Mutating a nanobody against a bacterial Lar family restriction alleviation protein

Target, the Lar family protein (possibly a single domain of it): MDLKPICPVCGYSELPEPPYDEQGCASFEICPSCGTEFGYDDATKPAEQLRQAWLDRGAAWWSDRRRPPAGWSGSRQLEESGLLNPKS

Starting nanobody (VHH, 125 residues): QVQLVESGGGSVQAGGSLRLSCAASGSSLSKGPNGWFRQAPGKEREGVAALYYRRGETYYADSVKGRFTVSLDNAKNTVYLQMNSLKPEDTALYYCAAKKVFPGPLIRPENVGYWGQGTQVTVSA

Predicted starting complex, target first:
């Protein structure tokens, strides 16, 4: 789970590396979808709080240096990720 | 794996200057906080200077402000510590440290992700 290149905040799945490595060291990558910097923003706030802040901003694509995938929707990305309703 | 290799240590008379280097491999130093700690014999390891290049943030211990400067050469993936006006009290083993969140103006050793092996700095009166 921790080794997947998937943002635990918004479900974006094309990160260039996992948010944290095998040893638990932060990547300091910034998710282009929600803008979370792993090791910085999530050091003081849980993923759920960061997610709610992103949703409050309209689940908008964060990056000005990368374009979103064609047809991208933040709400659909999050819904498809299973982060809101993980299987038991 | 991240590896950190320090160099540039040595002996110098008080008032002199040294420049320490820390070359990193396995990760970019521009993507996280990094910096310098030191440990004198019989003392606790203490934070000296830190830099988070992406955020434009720096930290210096009060004892070195105005004398030491931390910087990063992104192309060489190398962080430097320029040490001027050296004092005997600066004598210590100096360590490069990388890839940990540093809360506020102080970096604690337990928050460091990667350490170098250390380089000795000795300042004689």
């Amino acid at each position: 789970m921790d080794l997947k290149p998937i943002c635990p905040v918004c479900g974006y799945s094309e990160l260039p590396e996992p948010p944290y490595d095998e040893q638990g060291c932060a990547s300091f990558e910034i998710c282009p979808s929600c803008g979370t910097e792993f090791g910085y923003d999530d050091a003081t706030k849980p993923a759920e709080q960061l997610r709610q802040a992103w949703l409050d901003r309209g689940a908008a694509w964060w990056s000005d240096r990368r374009r979103p995938p064609a047809g991208w929707s933040g709400s659909r990305q999050l819904e498809e990720s299973g982060l809101l309703n993980p299987k038991s | 794996q991240v590896q950190l290799v320090e160099s540039g240590g040595g002996s110098v008379q008080a008032g002199g200057s040294l420049r320490l280097s820390c070359a990193a491999s396995g990760s970019s130093l521009s993507k996280g906080p990094n910096g310098w700690f030191r440990q004198a014999p019989g003392k606790e390891r203490e934070g000296v200077a830190a830099l988070y290049y992406r955020r434009g943030e720096t930290y210096y211990a009060d004892s070195v402000k105005g004398r030491f400067t931390v910087s990063l050469d992104n192309a060489k993936n190398t962080v430097y510590l320029q040490m001027n006006s050296l004092k005997p009290e600066d004598t210590a083993l100096y360590y490069c440290a990388a890839k940990k969140v540093f809360p506020g103006p102080l970096i604690r050793p337990e928050n460091v992700g990667y350490w170098g092996q250390g380089t000795q700095v000795t300042v004689s009166a």

The site ran from target loops (Tyr20, Gly24 to Ala26, Gly39, Tyr40) across strands (Phe28, Ile30, Glu37) to helical residues (Asp41, Ala43, Thr44). The nanobody began with CDR1 at the target's Glu17, Phe28 and Glu29, CDR2 around Glu37 and Tyr40, and CDR3 reaching Asp21, Cys25, Phe28, Gly39 and Ala43. Numbering is sequential along each chain and follows no antibody scheme.

All structures and binding verdicts here were computed, and none was checked by experiment. Every mutation was in the nanobody, and each round was compared with the working design, meaning the best one up to that point.

Round 1 tried P33A in CDR1, where the proline rested against the target's Phe28. Predicted binding was essentially unchanged. Ala33 kept no steady contact, and the nanobody's Glu57 lost its hydrogen bond to target Tyr40, so neither interaction seemed essential here. The proline stayed.

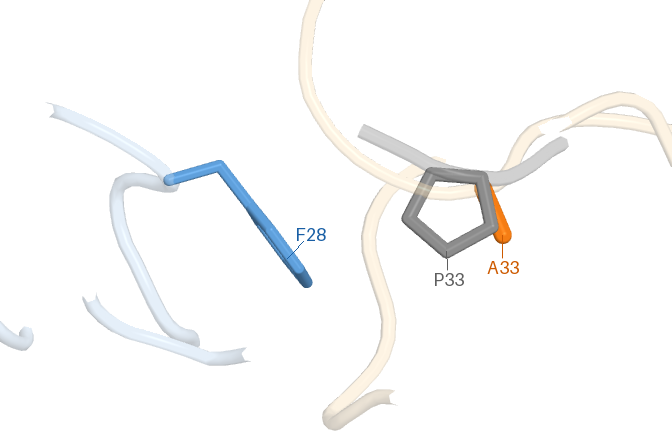
P33A beside target Phe28, with the old side chain in gray, the new one in orange and target residues in blue. Each close-up shows one of several predicted models, with close polar atoms joined by dashes; the discussion ignores those that don't recur across predictions.

Round 2 made Y52A in CDR2. Tyr52 had hydrogen-bonded to the target's Glu37 and packed against both Glu37 and Tyr40. The calculation disfavored the mutation, and the complex could no longer be modelled with confidence. Alanine has neither the hydroxyl nor the ring, so it probably gave up a polar anchor and a packing surface at once.

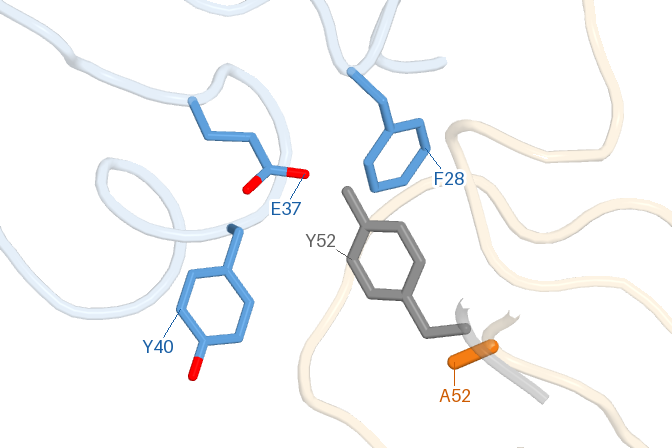
Y52A with target Phe28, Glu37 and Tyr40.

Round 3 paired Y52R, at that same contact with Glu37 and Tyr40, with Y114M in CDR3, where the tyrosine hydrogen-bonded to target Asp21 and lay against Cys25. The result was a poorer predicted binder, with no reliable placement. Arginine might seem a natural partner for a glutamate, but it cannot reproduce a rigid aromatic ring. The loss could have come from either mutation.

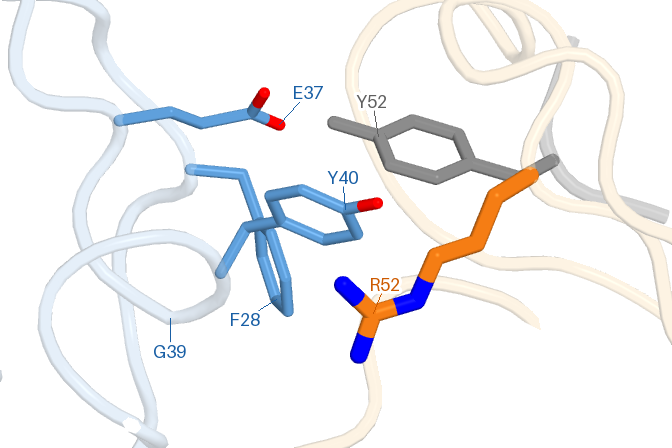
Y52R with target Phe28, Glu37, Gly39 and Tyr40.

In round 4, R55S replaced a CDR2 arginine that formed a salt bridge with target Glu37 and packed on Tyr40. This was predicted to diminish binding severely, and the binding mode became uncertain. Arginine can lay its long side chain along a ring while offering its charge to a carboxylate, and the short, neutral serine presumably managed neither.

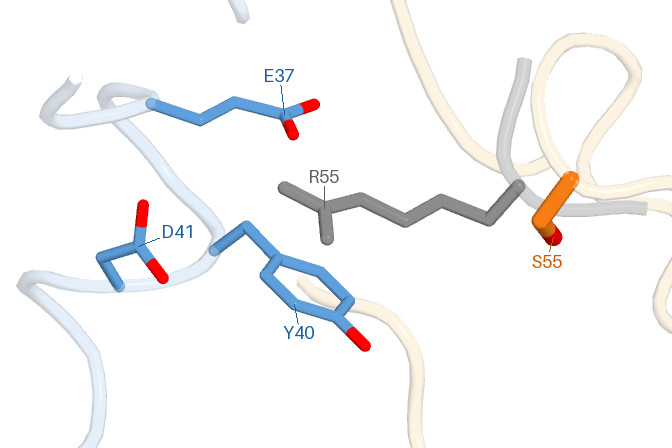
R55S, overlaid on the earlier design's pose, with target Glu37, Tyr40 and Asp41.

Round 5 combined Y52I and R55Y, changing two residues that each contacted the target's Glu37 and Tyr40. The pair was computed to be unfavorable and gave no trustworthy arrangement. Both replacements offered bulk, but the hydroxyl at 52 and the charge at 55 were gone, which may have left Glu37 short of partners.

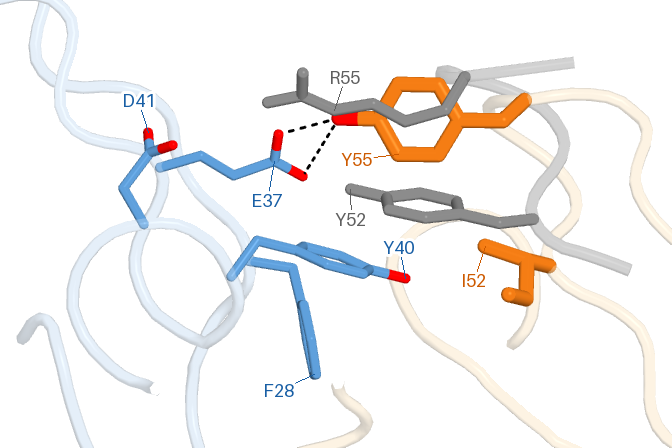
Y52I and R55Y with target Phe28, Glu37, Tyr40 and Asp41.

Round 6 introduced K99F and K100M in CDR3. Lys99 had packed on target Phe28, which Lys100 only grazed. The calculation favored the pair, and it became the working design. Met100 packed on the target's Cys25 and made a backbone-to-backbone hydrogen bond with Ala26, while Phe99 merely brushed Phe28. The nanobody's Tyr114 gained packing on Gln23, and its Glu57 lost the bond to Tyr40. Uncharged, hydrophobic side chains may have settled more easily against this largely nonpolar stretch, though neither mutation could be credited alone.

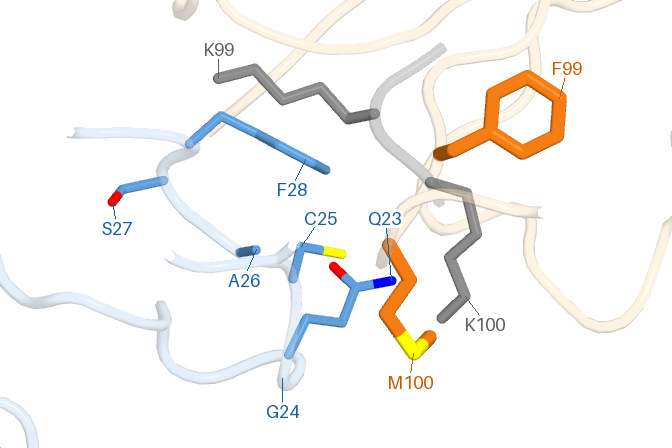
K99F and K100M along the target segment from Gln23 to Phe28.

Round 7 followed with F99T, removing the new ring and its marginal contact with target Phe28. Binding was predicted to diminish, and the model lost confidence in the complex. So light a contact did not explain the result. Perhaps a large side chain at 99 supported the shape of CDR3 in a way the small, branched threonine could not.

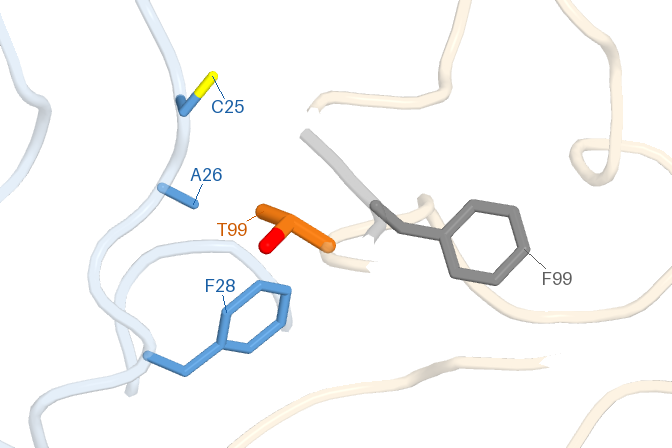
F99T with target Cys25, Ala26 and Phe28.

Round 8 tested V101S at a CDR3 valine that now packed on target Gly39. The calculation showed no real preference, and valine was kept. Ser101 made only glancing contact with Phe28, Gly39 and Ala43, suggesting that the valine's packing had contributed little.

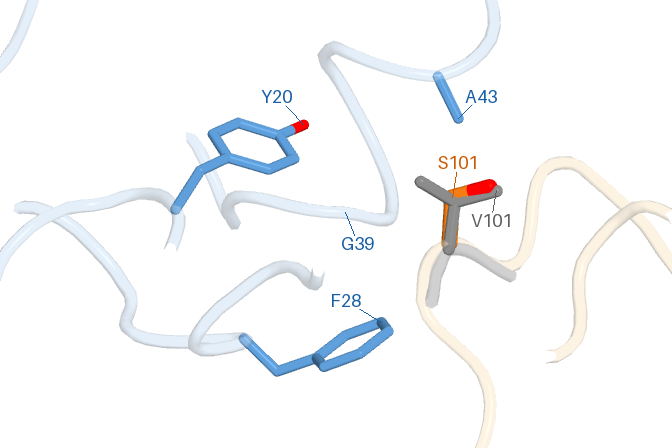
V101S with target Tyr20, Phe28, Gly39 and Ala43.

Round 9 returned to CDR2 with R54P. Arg54 had hydrogen-bonded to the backbone of target Phe28, packed on Ile30 and formed a salt bridge with Glu37. The proline variant was a poorer predicted binder. Pro54 held no lasting contact, and the nanobody's Tyr114 lost its bond to Asp21. Proline has no charge or hydrogen-bond donor and also constrains the backbone, any of which could have mattered.

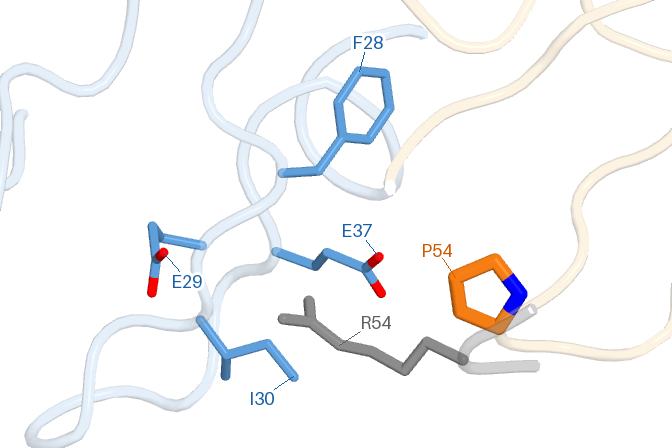
R54P with target Phe28, Glu29, Ile30 and Glu37.

Round 10 put R54K at the same junction of target Phe28, Ile30 and Glu37. It was computed to be about neutral, so arginine remained. Lys54 kept the backbone hydrogen bond and the salt bridge but not the Ile30 packing, and the nanobody's Glu57 regained its bond to Tyr40. Taken with the proline result, this suggested that a long, positively charged donor mattered more than contact with Ile30.

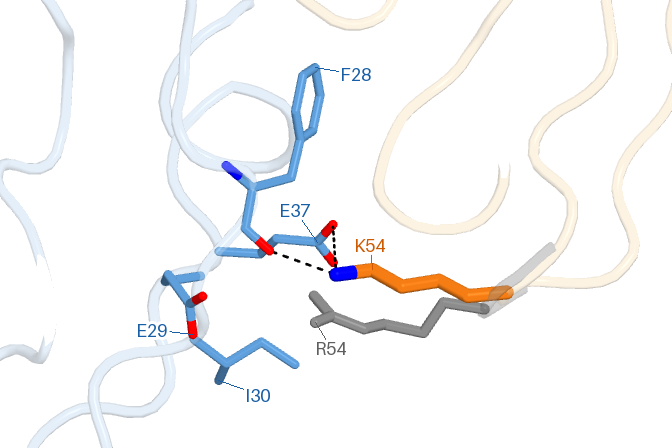
R54K with target Phe28, Glu29, Ile30 and Glu37.

Round 11 made R54I and R55Y together, replacing both arginines that paired with target Glu37, one also touching Phe28 and Ile30 and the other Tyr40. The calculation strongly disfavored this variant and could not place it convincingly. Stripping both positive charges from around the glutamate was the likely cause, although the share of each was unknown.

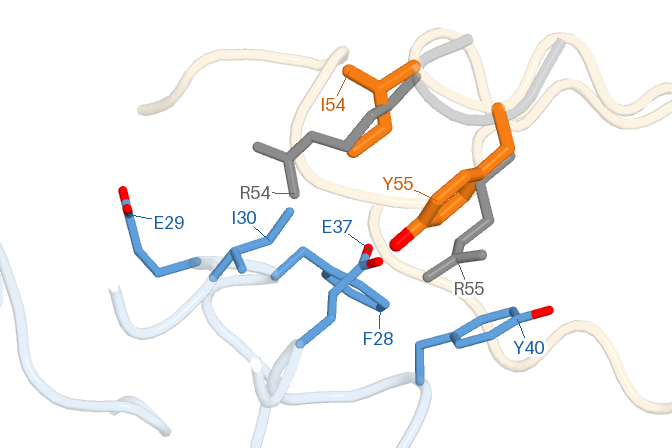
R54I and R55Y, overlaid on the earlier design's pose, with target Phe28, Ile30, Glu37 and Tyr40.

Round 12 combined R55L, at the contact with target Glu37 and Tyr40, with G113L in CDR3, where the glycine's backbone hydrogen-bonded to Gln23. This was a much poorer predicted binder, with no dependable structure for the complex. Leucine could not replace the salt bridge, and a side chain at 113 may also have crowded the loop. The two effects could not be separated.

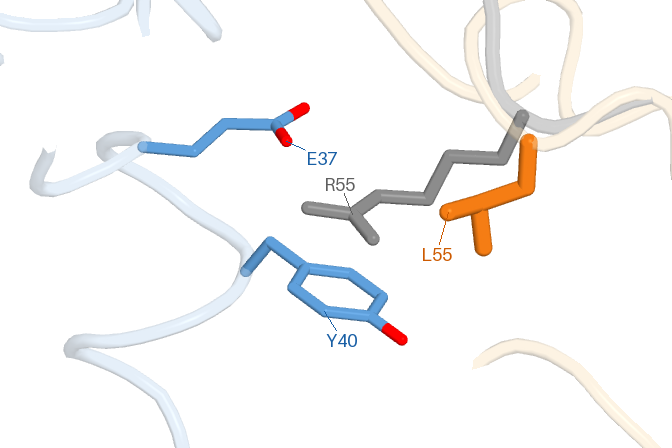
R55L, overlaid on the earlier design's pose, with target Glu37 and Tyr40.

Round 13 tried P33Y with Y114M. Pro33 lay on target Phe28, while Tyr114 bonded to Asp21 and packed on Gln23 and Cys25. The combination was computed to be unfavorable. Tyr33 reached both Phe28 and Tyr40, but Met114 found no stable contact. Either the larger ring fitted poorly despite its added reach or the methionine was costly, and the contacts did not settle which.

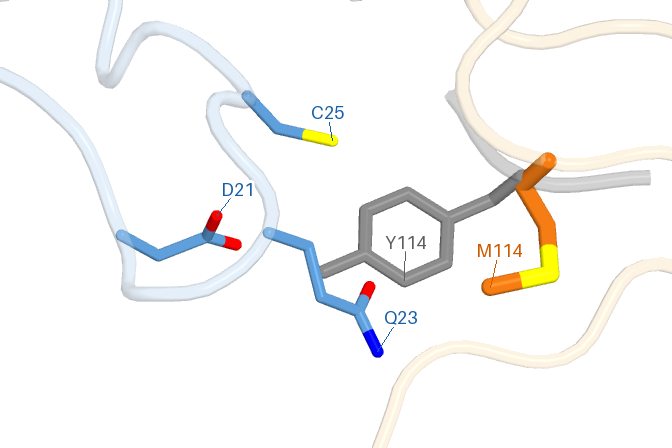
Y114M with target Asp21, Gln23 and Cys25.

Round 14 brought G32A, at a CDR1 glycine that just skimmed target Phe28, together with R55D, at the arginine engaging Glu37 and Tyr40. The pair was predicted to diminish binding and left the docking in doubt. An aspartate near Glu37 would be expected to repel it, consistent with the other losses involving position 55, but the alanine's own effect was not isolated.

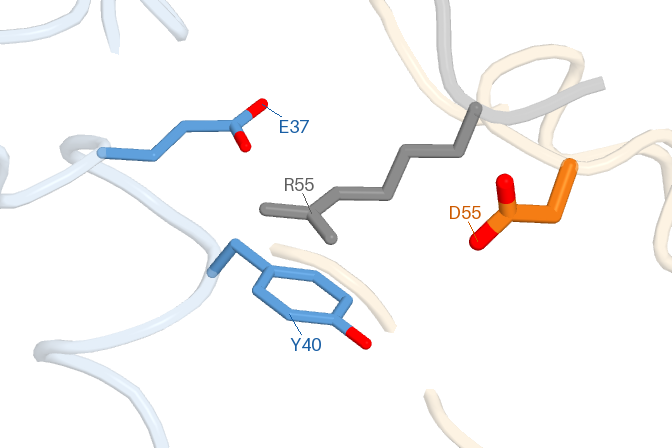
R55D with target Glu37 and Tyr40.

Round 15 changed Tyr114 alone, with Y114V, at its contacts with target Asp21, Gln23 and Cys25. Predicted binding held about level, and tyrosine was retained. Val114 had no persistent contact, while in CDR2 Tyr52 picked up packing on Glu37 and Glu57 bonded to Tyr40. The tyrosine's contacts, including the Asp21 hydrogen bond, therefore looked dispensable or easily offset.

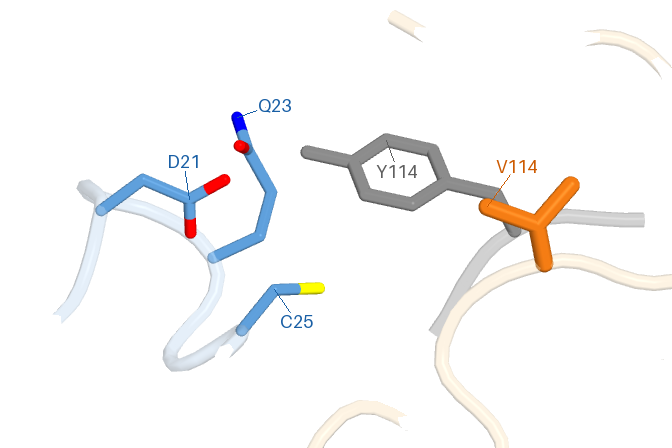
Y114V with target Asp21, Gln23 and Cys25.

Round 16 made G32R at the glycine that sat at the edge of target Phe28. It was predicted to boost binding and joined Phe99 and Met100 in the working design. Arg32 packed on Phe28 and hydrogen-bonded to the backbone of Ala26, apparently using space that glycine had left empty. In CDR2, Tyr52 gained packing on Glu37, Arg55 a salt bridge with Asp41, and Glu57 a bond to Tyr40. The gain came even though the nanobody's Lys31 lost its salt bridges to Glu17 and Glu29, and Tyr114 its bond to Asp21.

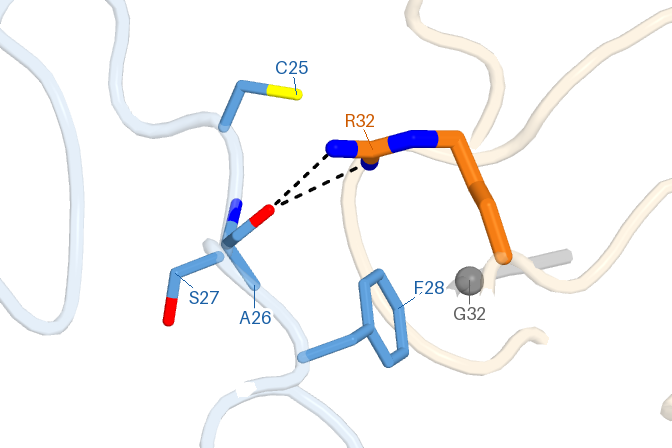
G32R with target Cys25, Ala26, Ser27 and Phe28.

Round 17 probed that position with R32L, replacing the arginine that touched target Phe28 and the Ala26 backbone. The calculation disfavored it. Leu32 still packed on Phe28 but could not make the hydrogen bond. The nanobody's Lys31 recovered both salt bridges and also packed on Phe28, while Glu57 lost packing on Tyr40. Hydrophobic contact alone seemed insufficient at 32, and the restored salt bridges did not make up the difference.

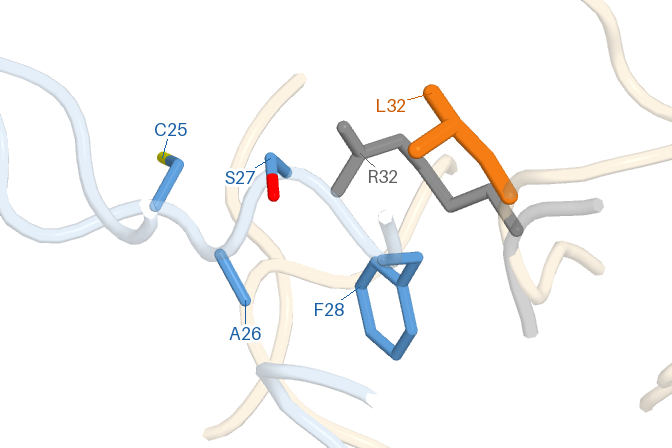
R32L with target Cys25, Ala26, Ser27 and Phe28.

Round 18 made Y114F, removing the hydroxyl from a ring that by then packed only on target Cys25. This gave a better predicted binder and was carried forward. Phe114 kept the Cys25 contact, and elsewhere in CDR3 Phe102 gained packing on Phe28 and Pro103 on Ala43. With the Asp21 bond already gone, the hydroxyl may have had little to offer, and losing it perhaps let the loop seat more closely.

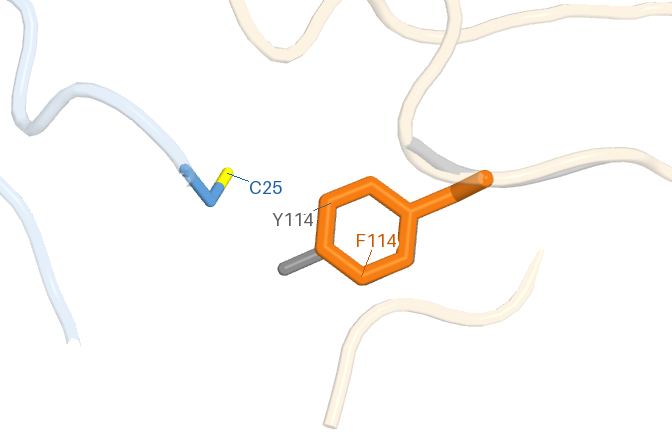
Y114F beside target Cys25.

The best design overall carried G32R, K99F, K100M and Y114F. It was a far better predicted binder than the starting nanobody, and its interface was modelled with confidence.

Its sequence: QVQLVESGGGSVQAGGSLRLSCAASGSSLSKRPNGWFRQAPGKEREGVAALYYRRGETYYADSVKGRFTVSLDNAKNTVYLQMNSLKPEDTALYYCAAFMVFPGPLIRPENVGFWGQGTQVTVSA

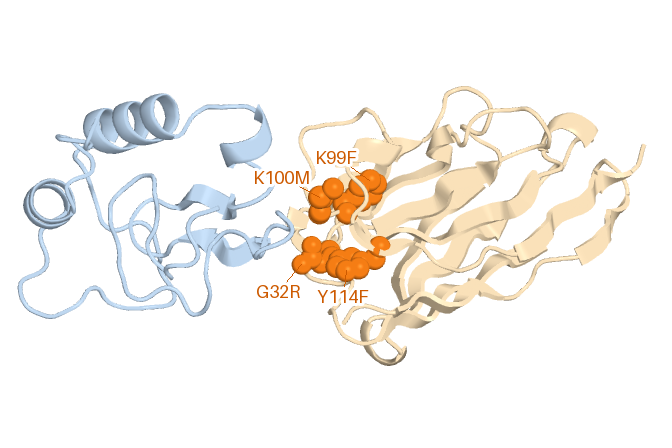
The whole final complex, with the target in pale blue, the nanobody in pale orange and the side chains that differ from the start as orange spheres.

For this target, the predictions favored a cluster of CDR2 donors and positive charges around Glu37 and Tyr40. That meant tyrosine at nanobody position 52, arginine or lysine at 54, and arginine at 55, with Glu57 adding contact to Tyr40. Every variant that replaced Tyr52 or Arg55 had poorer predicted binding, although several carried a second mutation.

Along the target's Cys25 to Phe28 stretch, the predictions favored packing combined with hydrogen bonds to the backbone. Arg32 supplied both, as did Met100, which arrived together with Phe99. Phenylalanine was preferred at 114, against Cys25. In the final model Pro33 also lay on Phe28, Phe102 packed on Phe28 and Tyr40 while bonding backbone to backbone with Gly39, and Pro103 covered Ala43.

Alanine at 33 and serine at 101 were tolerated, and the contacts to target Glu17, Asp21 and Glu29 appeared expendable. The predictions argued against removing positive charge near Glu37, shrinking Tyr52, placing proline at 54 or threonine at 99, and trading Arg32 for the purely hydrophobic leucine.